# Designing a minibinder for the ribonuclease P protein component of Thiohalorhabdus denitrificans

Target sequence: MSFGFPQAARIKKPREFQRVFKGGTKTVGRFFVVFALEHAEARPRLGLAVGRKVGNAVFRNRTKRIVRESFRHHQESLGGLDLVVVARGSAARGSPRQLTEDLAACWRRVAHDR

Starting minibinder: MSEKAKKLIELLKRIGISSDEAFEEFRKQLDPDEDPMDFEIQGDPVTVTGRELKEVREWFRNQ

Predicted starting complex, target first:
């Protein structure tokens, strides 16, 4: 069994994925954009922005809850980061499962790239 | 400048969005026609109008 990491060694990161530019790193998912900034504290910190294109107050509150829950479940991998999650308008058309899966992928990319 | 705009500036600076360039890259992901926008930073909420978000943008530009 190969110990190499051929996919990682040849895979270029998406341009949006590695934008380390005075404000931090941007990761773009289907339903969310995640900004990650390094900070000295071990405990990660969460910010979120949810606008009217996500839906009415019920949908916006649901989306916020999904983000908070996903963040809590992944906190150990996110230490040392401040994270701001922006819900994209497409989140209005995603199921809770789809939103959760997208966040998990975003967290993995953010944690891997630091 | 409105009190909500001031609060959002403080909260964004707290988590490292503290320069015009950082704010502009963040702002590009926000729909400029969304009104209002719900923010929550470390559990501290603020909801701003589009006009208030413009006030925040101008503040960052003048720093």
């Amino acid at each position: 069994m190969s110990f190499g990491f051929p996919q990682a060694a040849r895979i270029k990161k998406p341009r949006e994925f590695q934008r380390v530019f005075k404000g931090g790193t941007k990761t773009v998912g289907r339903f969310f954009v995640v900004f990650a900034l390094e900070h000295a504290e071990a405990r990660p910190r969460l910010g979120l922005a949810v606008g009217r294109k996500v839906g009415n107050a019920v949908f916006r509150n649901r989306t916020k809850r999904i983000v908070r829950e996903s963040f809590r479940h992944h906190q150990e991998s996110l230490g040392g980061l401040d994270l701001v999650v922006v819900a994209r308008g497409s989140a209005a058309r995603g199921s809770p499962r789809q939103l959760t899966e997208d966040l998990a992928a975003c967290w993995r990319r953010v944690a891997h790239d630091r | 400048m409105s009190e909500k705009a001031k609060k959002l500036i403080e909260l964004l600076k707290r988590i490292g969005i503290s320069s015009d360039e950082a704010f502009e890259e963040f702002r590009k992901q926000l729909d400029p026609d969304e009104d209002p926008m719900d923010f929550e930073i470390q559990g501290d909420p603020v909801t701003v109008t589009g006009r208030e978000l413009k006030e925040v943008r101008e503040w960052f530009r003048n720093q």

The structures and binding effects described here are computed, and only experiments could confirm them.

## Candidate 1: F39→M

F39 sits in the binder's strand and rests against A49, in a strand of the target. With methionine in its place, the design is predicted to bind worse, so the starting design remains the current lead.

M39 still reaches A49, and the contacts alone do not explain the loss. A broad, rigid ring may cover the small alanine better than a slim, flexible chain does.

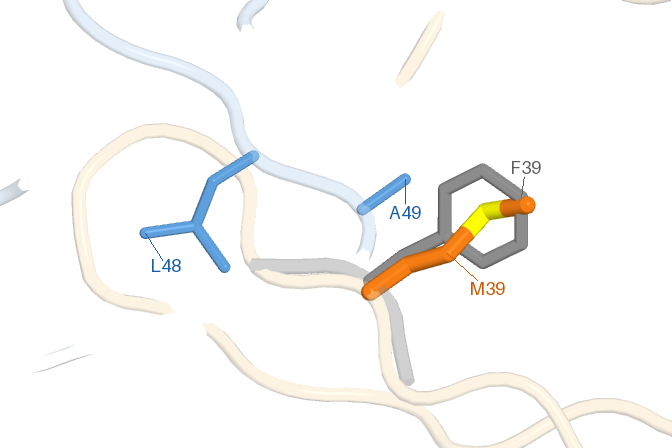
F39→M beside target L48 and A49, with the old side chain in gray, the new one in orange and the target's residues in blue. Only one of the repeated predictions is pictured each time, with dashes for its possible hydrogen bonds; the text follows the consensus of the predictions, so the two can differ.

## Candidate 2: M37→E

On the same binder strand, M37 lies across target A49, V50 and G51. The swap to glutamate comes out far behind in the prediction.

The model finds no reliable placement for this binder, so there are no new contacts to read. That stretch of the target offers small or nonpolar residues, and covering it with a carboxylate probably strips water from the charge without supplying a partner.

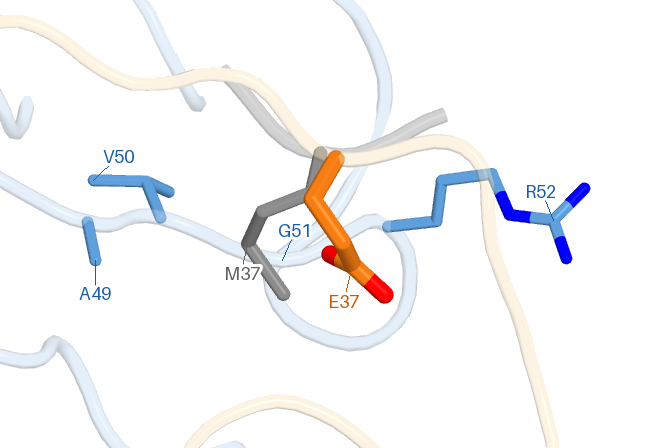
M37→E with target A49, V50, G51 and R52.

## Candidate 3: E40→T

Binder E40 pairs its backbone with that of target L48, leans on the same residue, and forms a salt bridge with R68 in a target helix. The threonine version is predicted to bind much worse.

Here too the position of the binder becomes uncertain. Threonine generally suits strands, but it is short and neutral, so the missing charge pair with R68 is a likely cause.

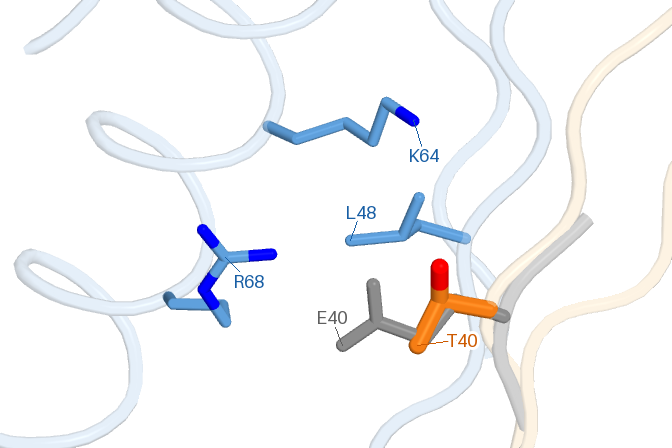
E40→T, with the variant laid onto the earlier design's pose, near target L48, K64 and R68.

## Candidate 4: E40→L

This swap puts leucine in place of the same glutamate, the partner of target L48 and R68. In the prediction, it falls far behind the current lead.

L40 keeps the backbone hydrogen bond to L48 and touches R68, but cannot form a salt bridge. Elsewhere, binder D38 no longer rests against target K64, while binder E34 gains contact with target R52 and a hydrogen bond to the K53 backbone. Both replacements at position 40 remove the negative charge, which suggests that the charge matters and simple contact with R68 is no substitute.

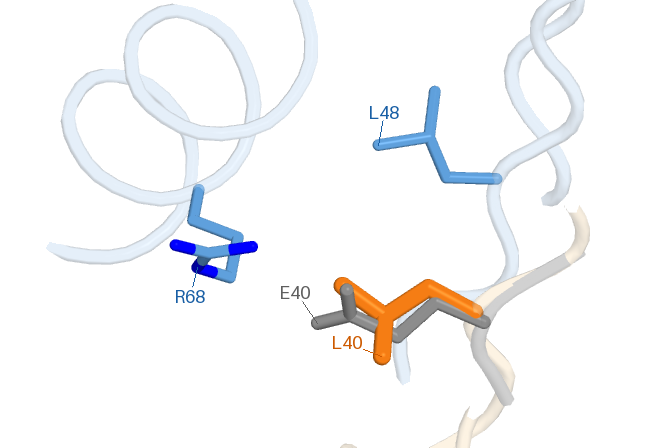
E40→L, with the old binder laid onto the new pose, near target L48 and R68.

## Candidate 5: E34→S

E34, in the loop before the binder's strand, has no lasting contact with the target in the current lead. With serine there, the candidate is predicted to bind worse.

S34 does gain a contact, with target G51. However, the swap removes a negative charge near target R52 and K53. Opposite charges attract even without a fixed salt bridge, and that attraction may be worth more than the small new contact.

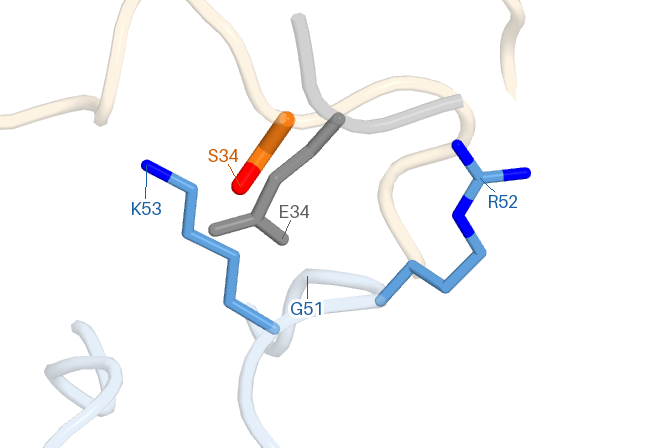
E34→S near target G51, R52 and K53.

## Candidate 6: I41→H

I41, in the binder's strand, only grazes target L46, G47 and L48. Histidine at this position comes out far behind in the prediction.

H41 lies against target R45. Binder E25 gains contact with target V20 and binder Q42 gains a hydrogen bond to the target's L46 backbone, but binder M37 loses its contact with target A49. Isoleucine is nonpolar and favors strands, so it may help hold this segment in shape in a way the more polar histidine cannot.

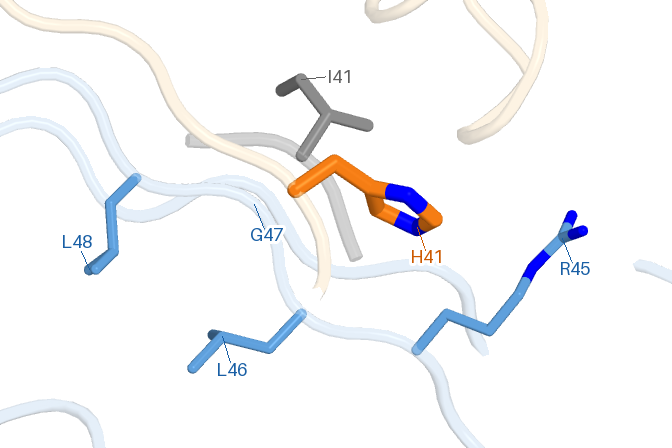
I41→H with target R45, L46, G47 and L48.

## Candidate 7: Q29→E

Q29, in the binder's second helix, rests on V33 and F35 of the target's sheet. The glutamate version is predicted to bind better and becomes the current lead.

E29 keeps both contacts and also reaches target K26, forming a salt bridge. Binder I17 now touches target L37, and binder E25 touches target V20. Glutamate has nearly the shape of glutamine, so the gain probably comes from adding a complementary charge while preserving the fit.

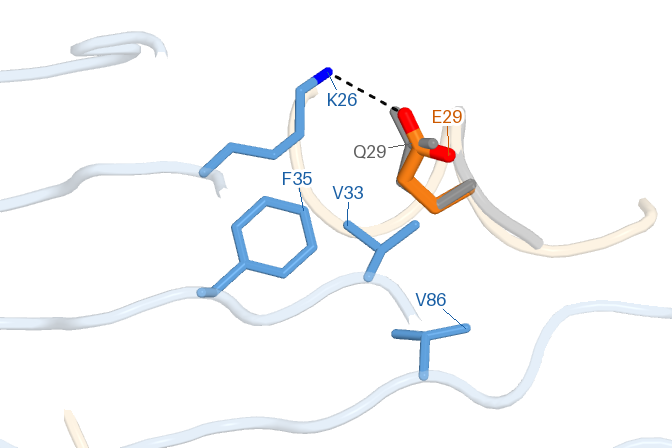
Q29→E with target K26, V33, F35 and V86.

## Candidate 8: S18→Y

S18 sits in the loop between the binder's first two helices and makes no consistent contact with the target. Tyrosine here is predicted to bind much worse than the current lead, which carries E29.

Y18 finds no stable partner either, and the only gain is binder E34 touching target R52. These contacts do not account for the drop. Serine often caps the start of a helix, so a bulky ring might disturb the binder's own structure.

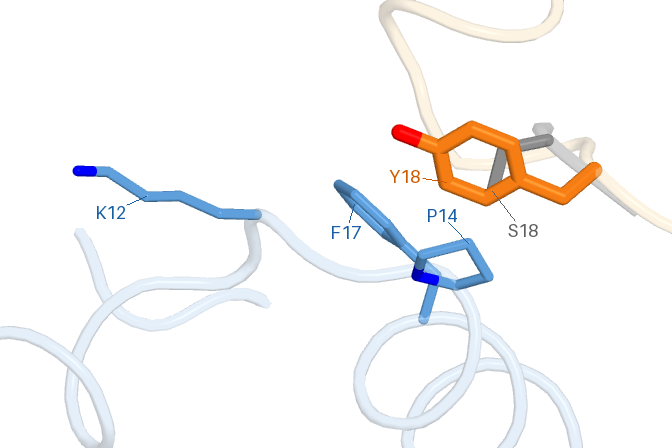
S18→Y with target K12, P14 and F17.

## Candidate 9: R14→Y

R14, in the binder's first helix, makes a hydrogen bond through its backbone to target R45. The prediction puts the tyrosine candidate far behind.

Y14 keeps that bond and also lies against R45. Binder Q42 gains a hydrogen bond to the target's L46 backbone, while binder E34 loses contact with target K53. The contacts give no clear explanation, though a rigid aromatic ring may be awkward to fit here.

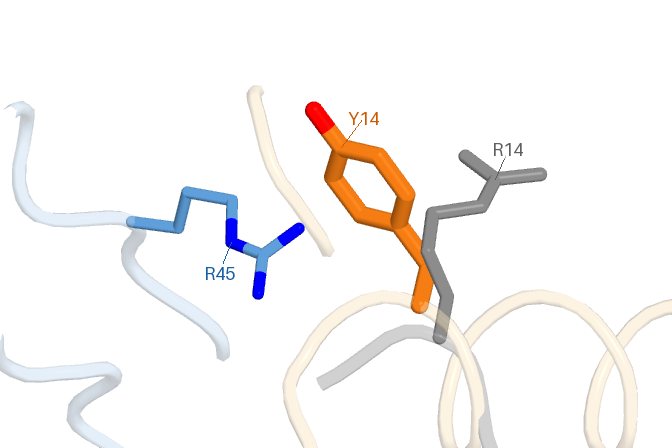
R14→Y beside target R45.

## Candidate 10: E21→K

In the current lead, E21 of the binder's second helix rests against the target's F21. Reversing its charge with lysine yields a design that is predicted to bind worse.

K21 still touches the same ring, so lost contact is not the evident cause. The target is rich in arginine and lysine, and a positive charge probably suits those surroundings less well than a negative one.

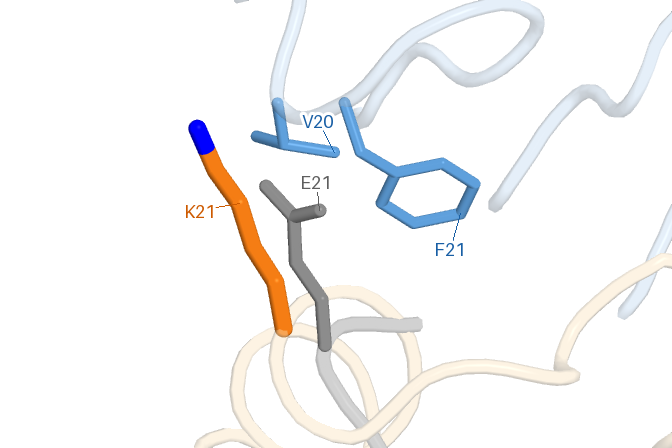
E21→K near target V20 and F21.

## Candidate 11: P36→E

P36, at the start of the binder's strand, lies against target R52. Glutamate here comes out ahead in the prediction, and the current lead now carries Q29→E + P36→E.

E36 keeps the contact with R52 and adds both a salt bridge and a backbone-to-backbone hydrogen bond with it. Binder E34 also gains a hydrogen bond to the backbone of target K53. Proline has no backbone NH to donate, whereas glutamate supplies one along with a negative charge. Both features plausibly help, but this swap cannot separate them.

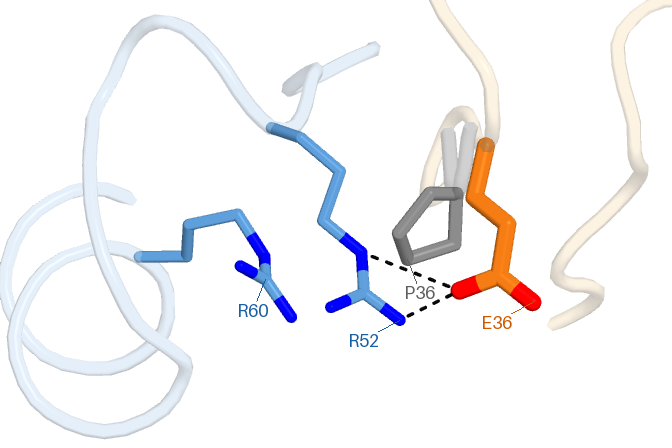
P36→E with target R52 and R60.

## Candidate 12: F26→Y

F26, in the binder's second helix, sits on a nonpolar patch formed by target F35, V84 and V86. Tyrosine adds just a hydroxyl group to the ring. The candidate is predicted to bind much worse.

Y26 touches the same patch, but other parts of the helix lose their contacts: binder E21 and A22 with target F21, and binder E25 with target V20. The hydroxyl probably lacks room or a polar partner, and accommodating it may shift the helix.

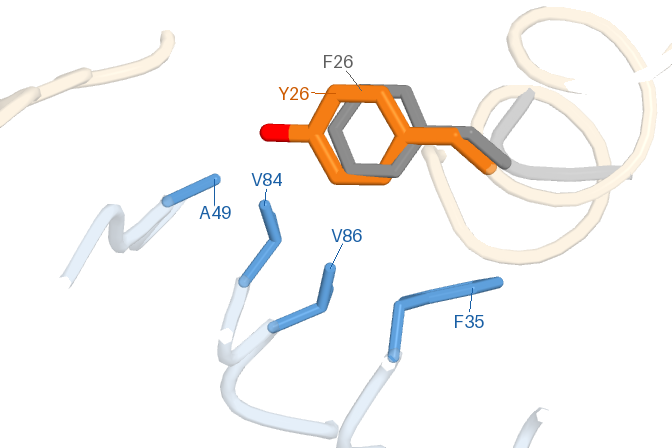
F26→Y with target F35, A49, V84 and V86.

## Candidate 13: D38→E

D38, in the binder's strand, pairs its backbone with target V50, forms salt bridges with target R60 and K64, and rests against K64. Lengthening it to glutamate leaves predicted binding about the same, and the current lead keeps D38.

E38 preserves all of these interactions and also lies against R60. The long, flexible arginine and lysine can probably adjust to either acid, making side-chain length a minor matter.

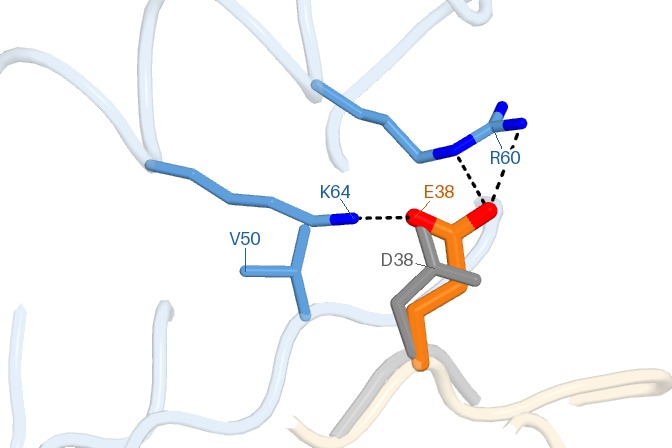
D38→E with target V50, R60 and K64.

## Candidate 14: F26→M

Methionine now replaces binder F26, the ring over target F35, V84 and V86. This candidate comes out about level in the prediction, so F26 stays.

M26 keeps only the F35 contact, while binder E25 gains a salt bridge with target K26 that may offset the loss. Together with the tyrosine result, this suggests that the site accepts a flexible nonpolar chain more readily than a longer ring with a polar tip.

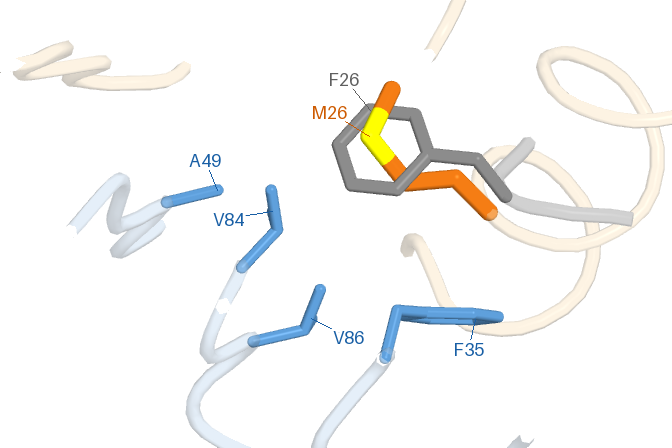
F26→M with target F35, A49, V84 and V86.

## Candidate 15: R14→L

Leucine takes the place of binder R14, whose link to target R45 runs through its backbone. Predicted binding is essentially unchanged, and the swap is not carried forward.

L14 keeps the hydrogen bond, and binder Q42 gains one to the target's L46 backbone. The arginine's charge therefore seems dispensable. The tyrosine result more likely reflects that ring's size or shape.

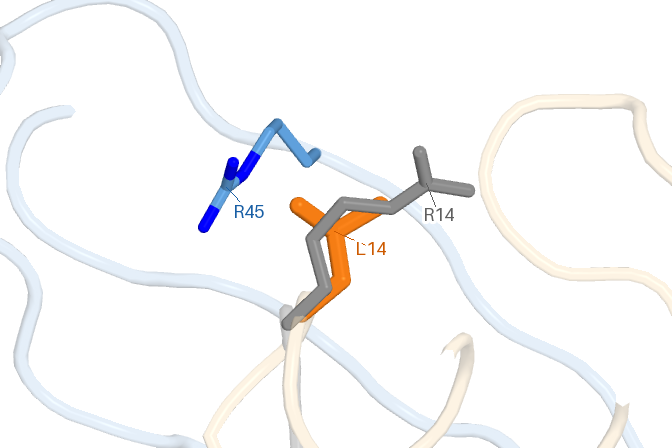
R14→L beside target R45.

## Candidate 16: F39→S

Binder F39, which covers target A49, is exchanged for a small, polar serine. The result is predicted to bind far worse, leaving the current lead unchanged.

The model can no longer place the binder with confidence. Methionine here brings a smaller predicted loss, though on an earlier lead, and the pair suggests a need for nonpolar bulk that the aromatic ring meets best.

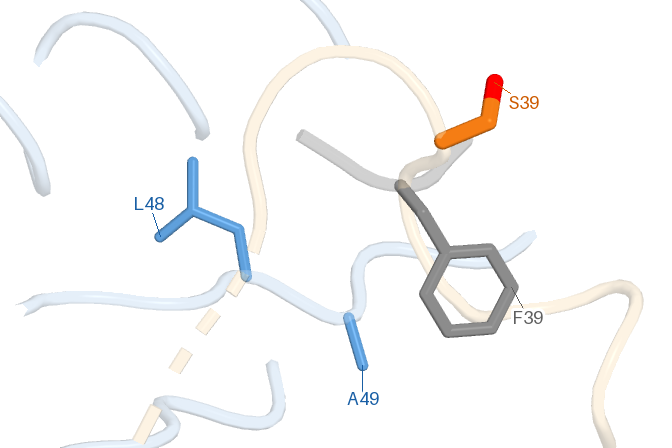
F39→S near target L48 and A49.

## The final design and what the target wants

The best design overall carries Q29→E + P36→E. It is predicted to bind far better than the starting design, with a confidently modelled interface.

Final sequence: MSEKAKKLIELLKRIGISSDEAFEEFRKELDPDEDEMDFEIQGDPVTVTGRELKEVREWFRNQ

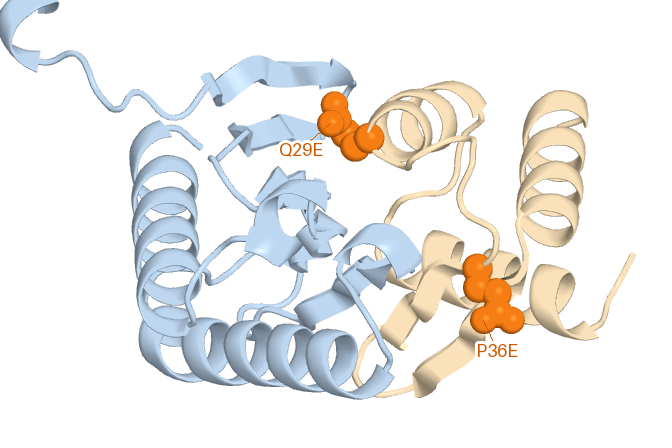
The whole final complex, with the target in pale blue, the binder in pale orange and the side chains that differ from the start as orange spheres.

The predictions favor a binder strand that pairs with the target's backbone, joining binder positions 36, 38, 40 and 42 to target R52, V50, L48 and L46. Acidic and nonpolar side chains alternate along it. Binder E36 meets target R52, either D or E at 38 meets R60 and K64, and E40 meets R68. Between them, binder M37 and F39 cover the surface around target A49, and isoleucine is preferred to histidine at 41.

On the binder's second helix, the predictions favor F or M at 26, over the nonpolar patch around target F35, and glutamate at 29, within reach of target K26. They also favor keeping binder E21 and E34, although neither forms a salt bridge. Position 14 bonds through its backbone and accepts R or L.

The changes to avoid, by these predictions, are removing or reversing the tested negative charges, putting proline at 36, placing polar residues at 37 or 39, and introducing tyrosine at 14, 18 or 26.